A nanobody and its mutants against a Pseudomonas DUF3592 protein

A lone tryptophan, set in a loop, distinguished the site studied on the DUF3592 domain-containing protein from Pseudomonas. The rest of the site consisted largely of strands bearing small polar and aliphatic side chains, along with loops that carried several charges. All structures described here were predicted, and every verdict on binding was computed from their interfaces rather than measured.

Target sequence: MSDAWKIIGFLLVAAASIYYARVHTEIEQDWPRTQAVVTGMKVTSSKDRRDRREYTATLLYSYEANGTHHSAVNLSTPFSRESSAEDAARRYPVGTKLEIAYDPERPDRSHVVQPGFSSAIQL

Starting nanobody: QVQLVESGGGLVQPGGSLRLSCAASGFPISKYLMTWVRQAPGKGPEWIAVITKEGDEVRTDSTKGRFTISRDNAKNTLYLQMTSLKPEDTALYYCAKFELRGGYGSIDYRGPGTQVTVSS

A model of the two together, with the target as the first chain:
């Protein structure tokens, strides 16, 4: 009796979690796209929870959306080697263009479309 | 309670210098990515510079190296050193703390800002 109720409860939570993730992914995939210009790029370092050095490419970019100027920051996925982060950074020197997707209801919210950038930072 | 309070703005002539300060309370600035942002009249916010937890600086190229972000962890204070100021630098400058939530980074808190006006 209690085992069946626990299984049903687990399945409901899992289904809600999957649905939530699917809806959020589909909403962001429908965001309009535009070209941004890289305004800053540097490989930065930090330490993870185990005190190991990790490296990210920190990217600043600007774009126009709905007639207004916006800027944003994005971070690459972390790398264990500085040279790997430098390779990722080399694809986006200052002054180059890249494709971003922005939230049409909040155009200051954006993320880089190209792979290798998993976090978005909003203003 | 988290608080960010900017100071050091004002009226300055072209070519002048200012040092903006952002006093933080309620959290240690050394444990977060900290940033300066400006908002000029009729424009959206522009990222000026960020400083990582480890003290690495990333600056926007749009200021052509004239602005430098730094911090003093003992005073829990963030700084923006501005030099060779131009009328185009006129804006409200504010500092901000950001945080990752659910795979997205966002501004967690920002200060009210300090006005910088560059005019003859």
């Amino acid at each position: 009796m209690s085992d069946a109720w626990k299984i049903i409860g687990f399945l409901l939570v899992a289904a809600a979690s999957i649905y939530y993730a699917r809806v959020h992914t589909e909403i962001e995939q429908d965001w309009p796209r535009t070209q941004a210009v890289v305004t800053g790029m540097k490989v930065t370092s930090s330490k993870d929870r185990r005190d190991r050095r990790e490296y990210t490419a920190t990217l600043l970019y600007s774009y126009e959306a709905n007639g207004t100027h916006h800027s944003a920051v994005n971070l690459s996925t972390p790398f264990s080697r500085e040279s790997s982060a430098e390779d990722a950074a080399r694809r986006y020197p200052v002054g180059t263009k890249l494709e971003i997707a922005y939230d049409p209801e909040r155009p200051d919210r954006s993320h880089v479309v190209q792979p290798g950038f998993s976090s978005a930072i909003q203003l | 309670q988290v608080q960010l309070v900017e100071s050091g703005g004002g009226l300055v002539q072209p070519g002048g210098s200012l040092r903006l300060s952002c006093a933080a309370s309620g959290f240690p600035i050394s444990k977060y990515l900290m940033t300066w942002v400006r908002q000029a009249p009729g424009k959206g916010p522009e990222w000026i510079a960020v400083i990582t937890k480890e003290g690495d600086e990333v600056r926007t190229d749009s200021t052509k190296g004239r602005f430098t972000i730094s911090r003093d962890n003992a005073k829990n204070t963030l700084y923006l050193q501005m030099t060779s100021l131009k009328p185009e630098d006129t804006a409200l400058y504010y500092c901000a703390k950001f945080e990752l939530r659910g795979g997205y980074g966002s501004i967690d808190y920002r200060g009210p800002g300090t006005q910088v006006t560059v005019s003859s």

Residues are numbered sequentially along each chain, without an antibody numbering scheme. In the starting model, the binder's framework residues G44, P45 and W47 met the target between H69 and V73, and its D61 lay against target T39 and V94. CDR2 ran alongside target K42 to S46, with binder V58 resting on target K42, T58 and L60. Each mutant was made from the best design so far, called the parent, and compared with it.

1. G105S with S106D, both in CDR3, left the nanobody a far stronger binder in the prediction. Neither original residue had kept steady contact with the target. The new D106 formed a salt bridge with target R109, while S105 grazed target A72, V73 and S110, and binder W47 lost its packing against target A72. Pairing a carboxylate with a loop arginine plausibly helped, although this mutant alone could not divide the credit. Both substitutions were carried forward in the new parent.

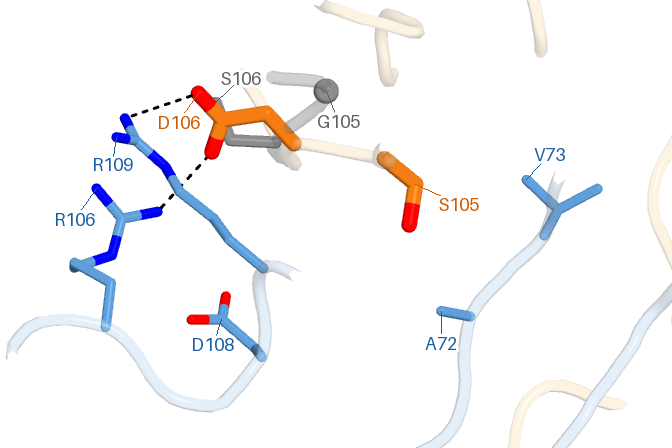
G105S and S106D near target A72, V73, R106, D108 and R109, with the old binder laid onto the new pose, old side chains gray, new ones orange and target residues blue. Here and below, any dashes link polar atoms that lie close in one sampled model; the discussion ignores those that don't recur across predictions.

2. Under V50N and V58M in CDR2, predicted affinity fell sharply. In the parent, V50 had brushed target L60, and V58 had nestled against target K42, T58 and L60. The mutant could not be placed reliably, so its contacts were unknown. A polar amide beside a leucine, or a longer chain where valine had fitted, might each have disturbed this patch.

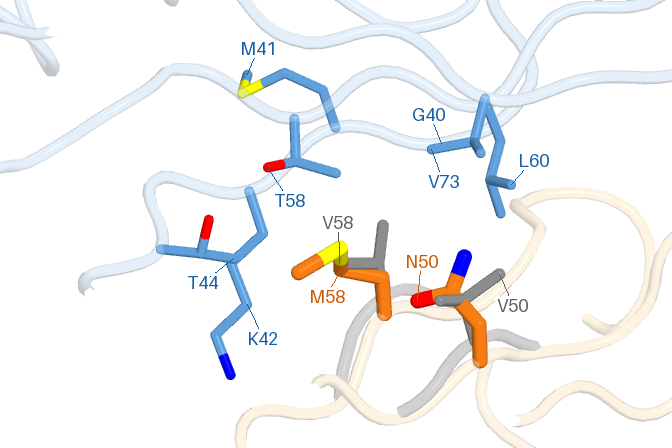
V50N and V58M, laid onto the parent's pose, near target K42, T58 and L60.

3. Given D106S, the mutant was expected to fall far short of the parent in binding the target. Serine held no steady contact where aspartate had paired with target R109. The backbone hydrogen bond from binder G103 to target N74 also disappeared, while binder W47 returned to target A72. This single reversion suggested that position 106 had supplied much of the first mutant's gain.

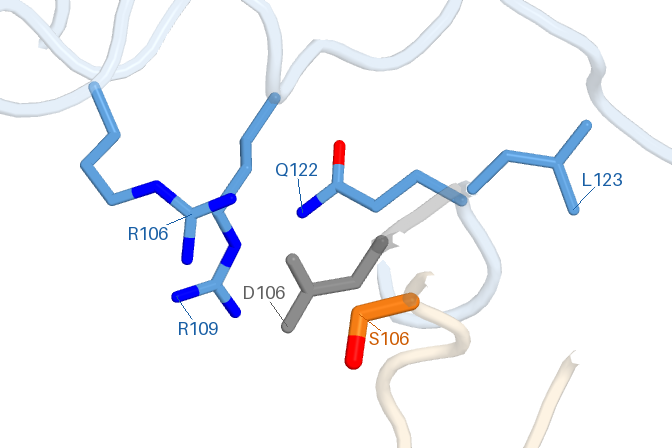
D106S with target R106, R109, Q122 and L123.

4. The computed effect of Y104H with S105Y on binding was strongly unfavorable. Binder Y104 had lain against target W31, R109 and S110, but histidine retained only R109. The new Y105 reached target L75 and the pose shifted. Binder L100 lost its own contact with L75, and binder G103 its bond to target N74, although binder W47 gained contacts with target S71 and A72. Either the smaller ring at 104 or the added bulk at 105 could have unsettled CDR3.

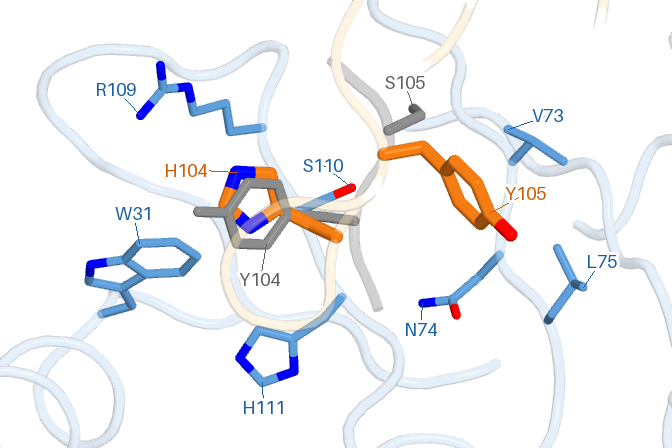
Y104H and S105Y among target W31, N74, L75, R109 and S110.

5. Y104R left the nanobody about as good a binder as the parent, as modelled. Arginine kept the tyrosine's contact with target W31 and formed a salt bridge with target E28, but brought its positive charge close to target R109. Attraction and repulsion may have roughly cancelled. Binder S105 gained a hydrogen bond to the backbone of target V73, while the bond from binder G103 to target N74 was lost without evident net cost. The parent kept Y104.

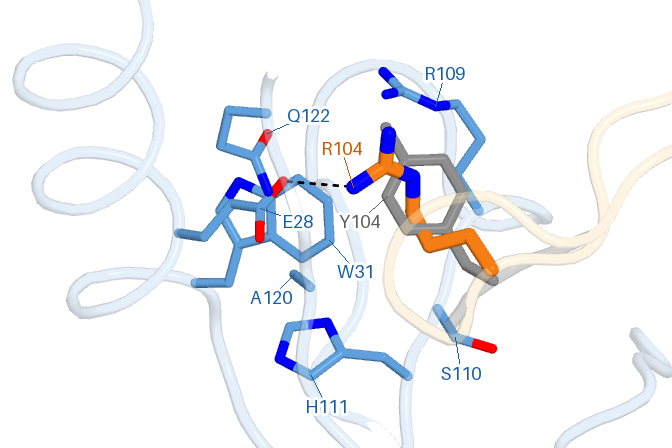
Y104R with target E28, W31, R109, S110 and H111.

6. Under D56Y in CDR2 and S105I in CDR3, modelled affinity moved steeply downward. D56 had rested on target T44 and hydrogen-bonded to the backbone of target S45, while S105 had lightly touched target A72, V73 and S110. No dependable pose emerged for the mutant. Loss of the aspartate's hydrogen bond and crowding by isoleucine were both possible causes.

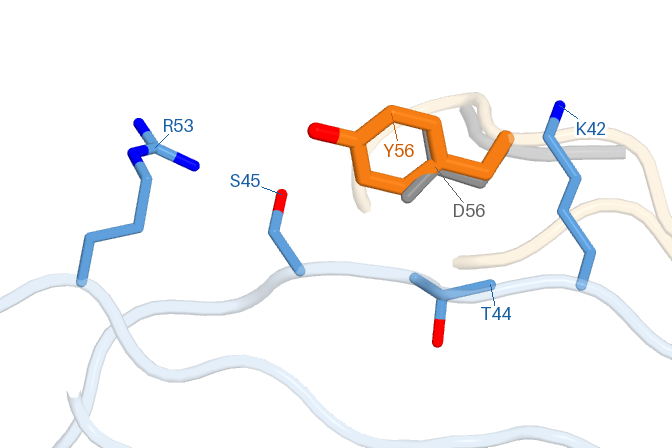
D56Y, laid onto the parent's pose, beside target K42, T44, S45 and R53.

7. Given R59A in CDR2 and D106W, the mutant was expected to bind less well than the parent. Alanine, like the arginine before it, only skimmed the target around T39, G40 and L60. Tryptophan lay against target R109 in place of the salt bridge. Binder T60, Y104 and S105 gained contacts with target T39, H111 and V73, respectively, but binder W47 lost its backbone hydrogen bond to target S71. The gains apparently did not offset the losses, though neither substitution could be blamed alone.

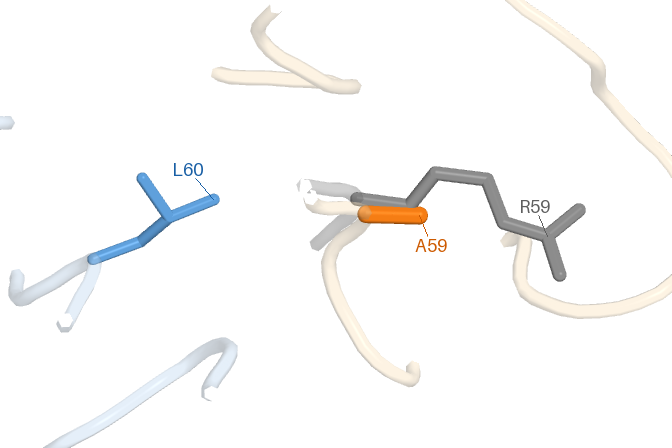
R59A beside target L60.

8. The predicted effect of D106V on binding was essentially null. Valine gave up the salt bridge to target R109 and made no lasting contact of its own. Serine had lost the same bridge at great cost, so the contacts did not explain the difference. Perhaps the branched valine supported a useful loop conformation. The parent retained D106.

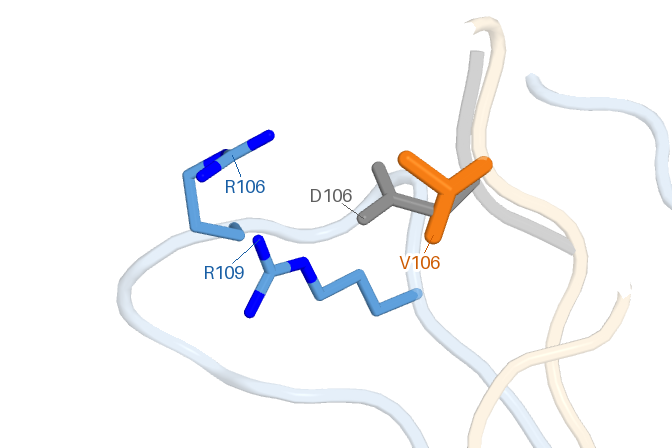
D106V near target R106 and R109.

9. G102L with D106S left the nanobody a weaker binder in the prediction. G102 had brushed the target from S119 to Q122, whereas leucine found no steady partner. S106 kept only a faint contact with target R109. Binder G103 lost its bond to target N74, while binder W47 and S105 gained contacts along target S71 to V73. The decline was milder than with D106S alone, so the leucine did not appear to add to the damage.

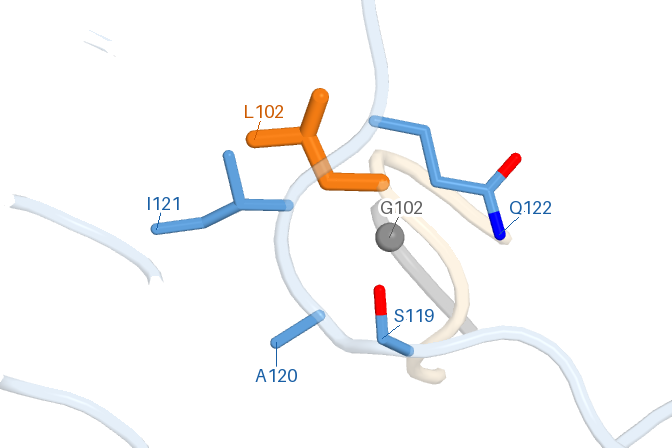
G102L beside target S119, A120, I121 and Q122.

10. Under Y104F and S105T, computed affinity scarcely moved. Phenylalanine preserved the packing against target W31 and R109, exchanging S110 for E28 and H111. Threonine settled on target V73, which serine had only grazed, and hydrogen-bonded to its backbone. The tyrosine hydroxyl thus seemed dispensable, at least in this pairing. Neither substitution was carried forward.

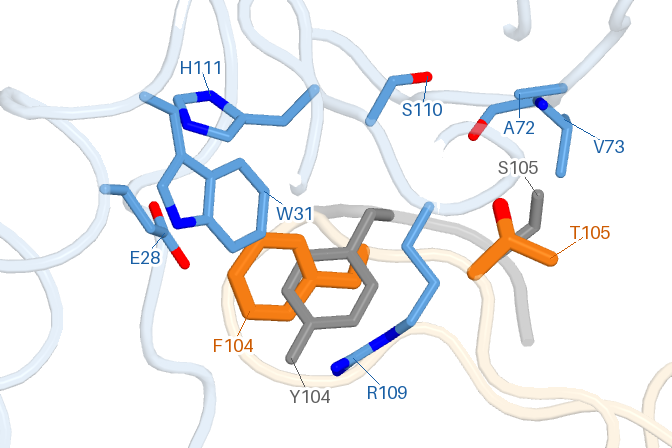
Y104F and S105T among target E28, W31, V73, R109 and H111.

11. Given R59V, the mutant was expected roughly to equal the parent in binding. Both side chains made only glancing contact near target G40 and L60, although binder T60 now leaned on target T39. Position 59 appeared peripheral, needing neither length nor charge, and the parent was unchanged.

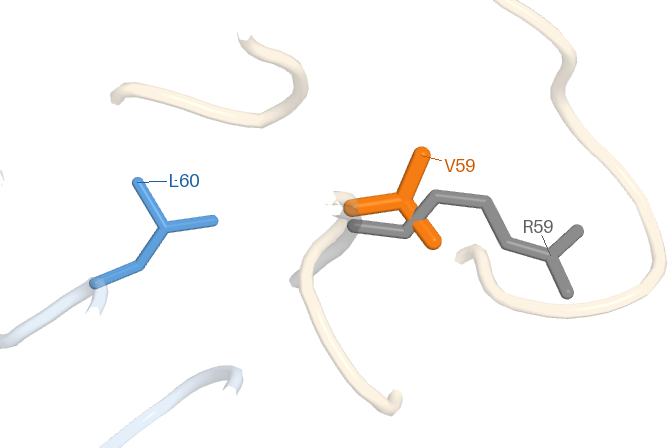
R59V beside target L60.

12. The modelled effect of E57T with S105G on binding was strongly unfavorable. E57 in CDR2 had bonded to target K42 through its backbone, which threonine could in principle also do, and S105 had made only light contacts. The mutant's pose was too uncertain to interpret. Branching at 57 might have altered the CDR2 backbone, or glycine might have loosened CDR3.

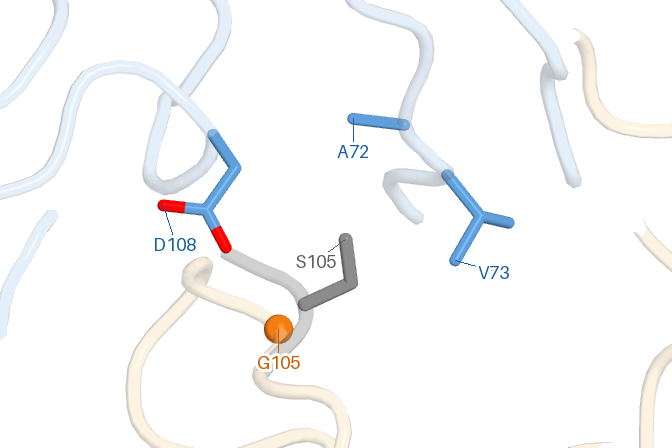
S105G, laid onto the parent's pose, near target A72, V73 and D108.

13. L33W in CDR1 left the nanobody a stronger binder, as predicted. Leucine had made no consistent contact, whereas tryptophan lay against target T58 and L75. The broad indole ring probably spanned a gap, covering nonpolar surface on the strands that leucine could not reach. This mutant became the parent.

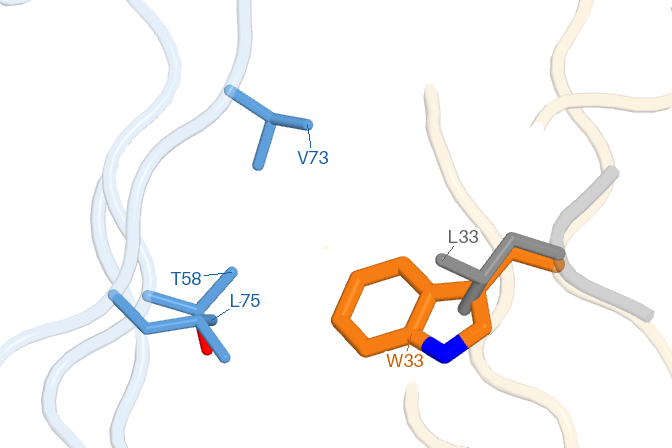
L33W with target T58, V73 and L75.

14. Under V58L, predicted affinity stayed about level. In the new parent, binder V58 sat against target M41, K42, T58 and L60. Leucine traded K42 for G40 and kept the rest, while binder L100 gained contact with target V73. The patch seemed to accept a slightly larger aliphatic group without rewarding it, and valine was retained.

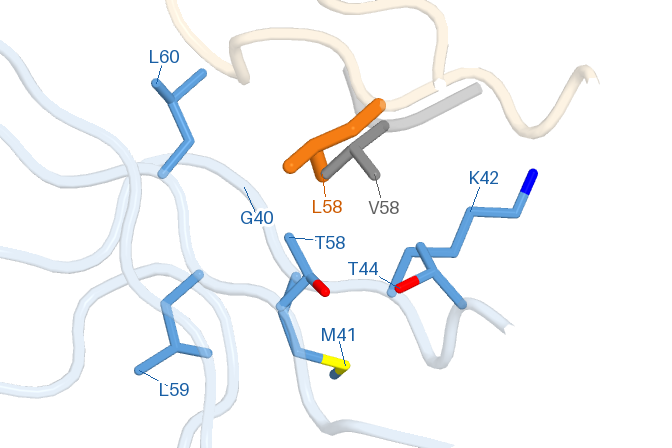
V58L among target G40, M41, K42, T58 and L60.

15. Given S105G and D106T, the mutant was expected to fall short of the parent in binding. In this parent, binder D106 formed its salt bridge with target R106 and leaned on target R109. Threonine hardly reached either arginine, and binder Y104 also lost its packing against R109. Binder G105 and G103 gained backbone hydrogen bonds with target V73 and L75, respectively. These apparently failed to compensate for the looser hold on the arginine loop, though the two substitutions' effects were not separated.

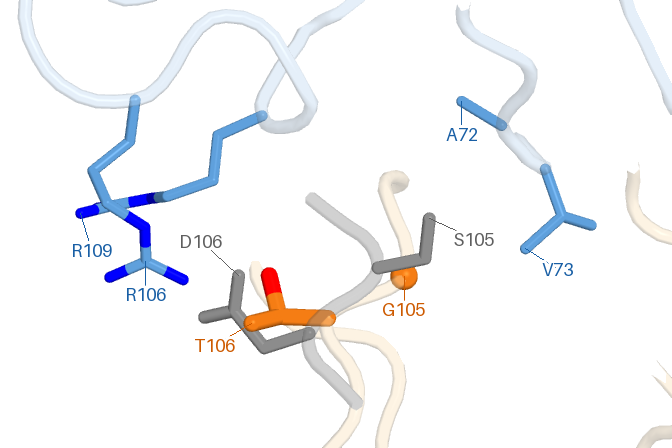
S105G and D106T near target A72, V73, R106 and R109.

16. The computed effect of D106E on binding was negligible. The longer glutamate formed salt bridges with both target R106 and R109, where aspartate had bridged only to R106. Binder P45 and L100 also gained contacts with target H69 and V73. The costs of desolvating and ordering a more flexible side chain may have absorbed the benefit. Aspartate was retained.

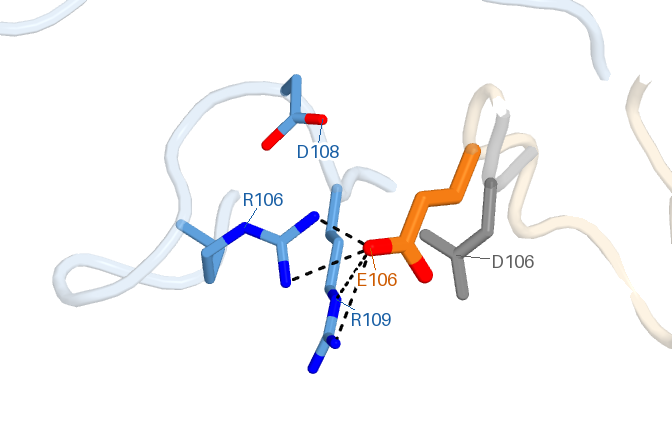
D106E with target R106, D108 and R109.

17. E57Y with G102K left the nanobody an about equally good binder in the model. Tyrosine preserved the backbone hydrogen bond to target K42, consistent with a contact that required no acidic side chain. Lysine merely brushed target E28, S119 and A120, much as glycine had brushed S119 and I121, and formed no salt bridge. Binder V58 added contact with target G40. Neither substitution was adopted.

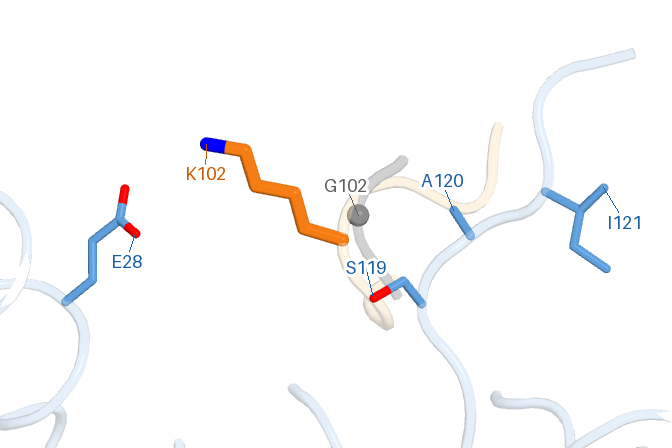
G102K near target E28, S119, A120 and I121.

The best design overall was mutant 13, which differed from the start by L33W, G105S and S106D. It was predicted to bind far better than the starting nanobody, with moderate confidence in its modelled interface.

Final sequence: QVQLVESGGGLVQPGGSLRLSCAASGFPISKYWMTWVRQAPGKGPEWIAVITKEGDEVRTDSTKGRFTISRDNAKNTLYLQMTSLKPEDTALYYCAKFELRGGYSDIDYRGPGTQVTVSS

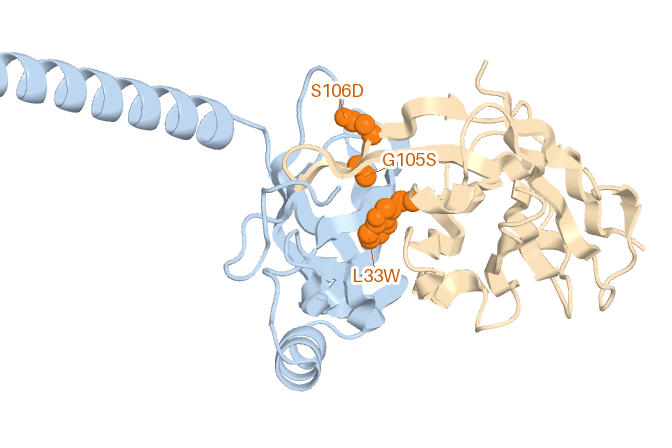
The final complex, with the target pale blue, the binder pale orange and the side chains from L33W, G105S and S106D as orange spheres.

The predictions favored a binder that covered the target's strands with nonpolar side chains and engaged its arginine loop through CDR3. On the strands, tryptophan at binder position 33 reached target T58 and L75, and valine or leucine at binder position 58 suited the patch around target M41, T58 and L60. Binder V50, F98 and L100 covered target L60, V73 and L75, respectively. Hydrogen bonds from binder W47, D56, E57 and D61, all involving backbone atoms, completed this face.

In CDR3, the predictions favored a side chain at 104 able to reach target W31: tyrosine, arginine or, alongside T105, phenylalanine. Position 105 suited a small hydroxyl-bearing residue. At binder position 106, aspartate or glutamate complemented target R106 and R109, although valine did about as well as aspartate without a salt bridge. Binder positions 59 and 102 appeared tolerant.

The clearest choice to avoid was serine at 106. Predicted binding also fell in mutants carrying glycine, isoleucine or tyrosine at 105, tryptophan or threonine at 106, Y104H, D56Y, E57T, or V50N with V58M, but each of these warnings rested on paired substitutions whose individual effects remained unresolved.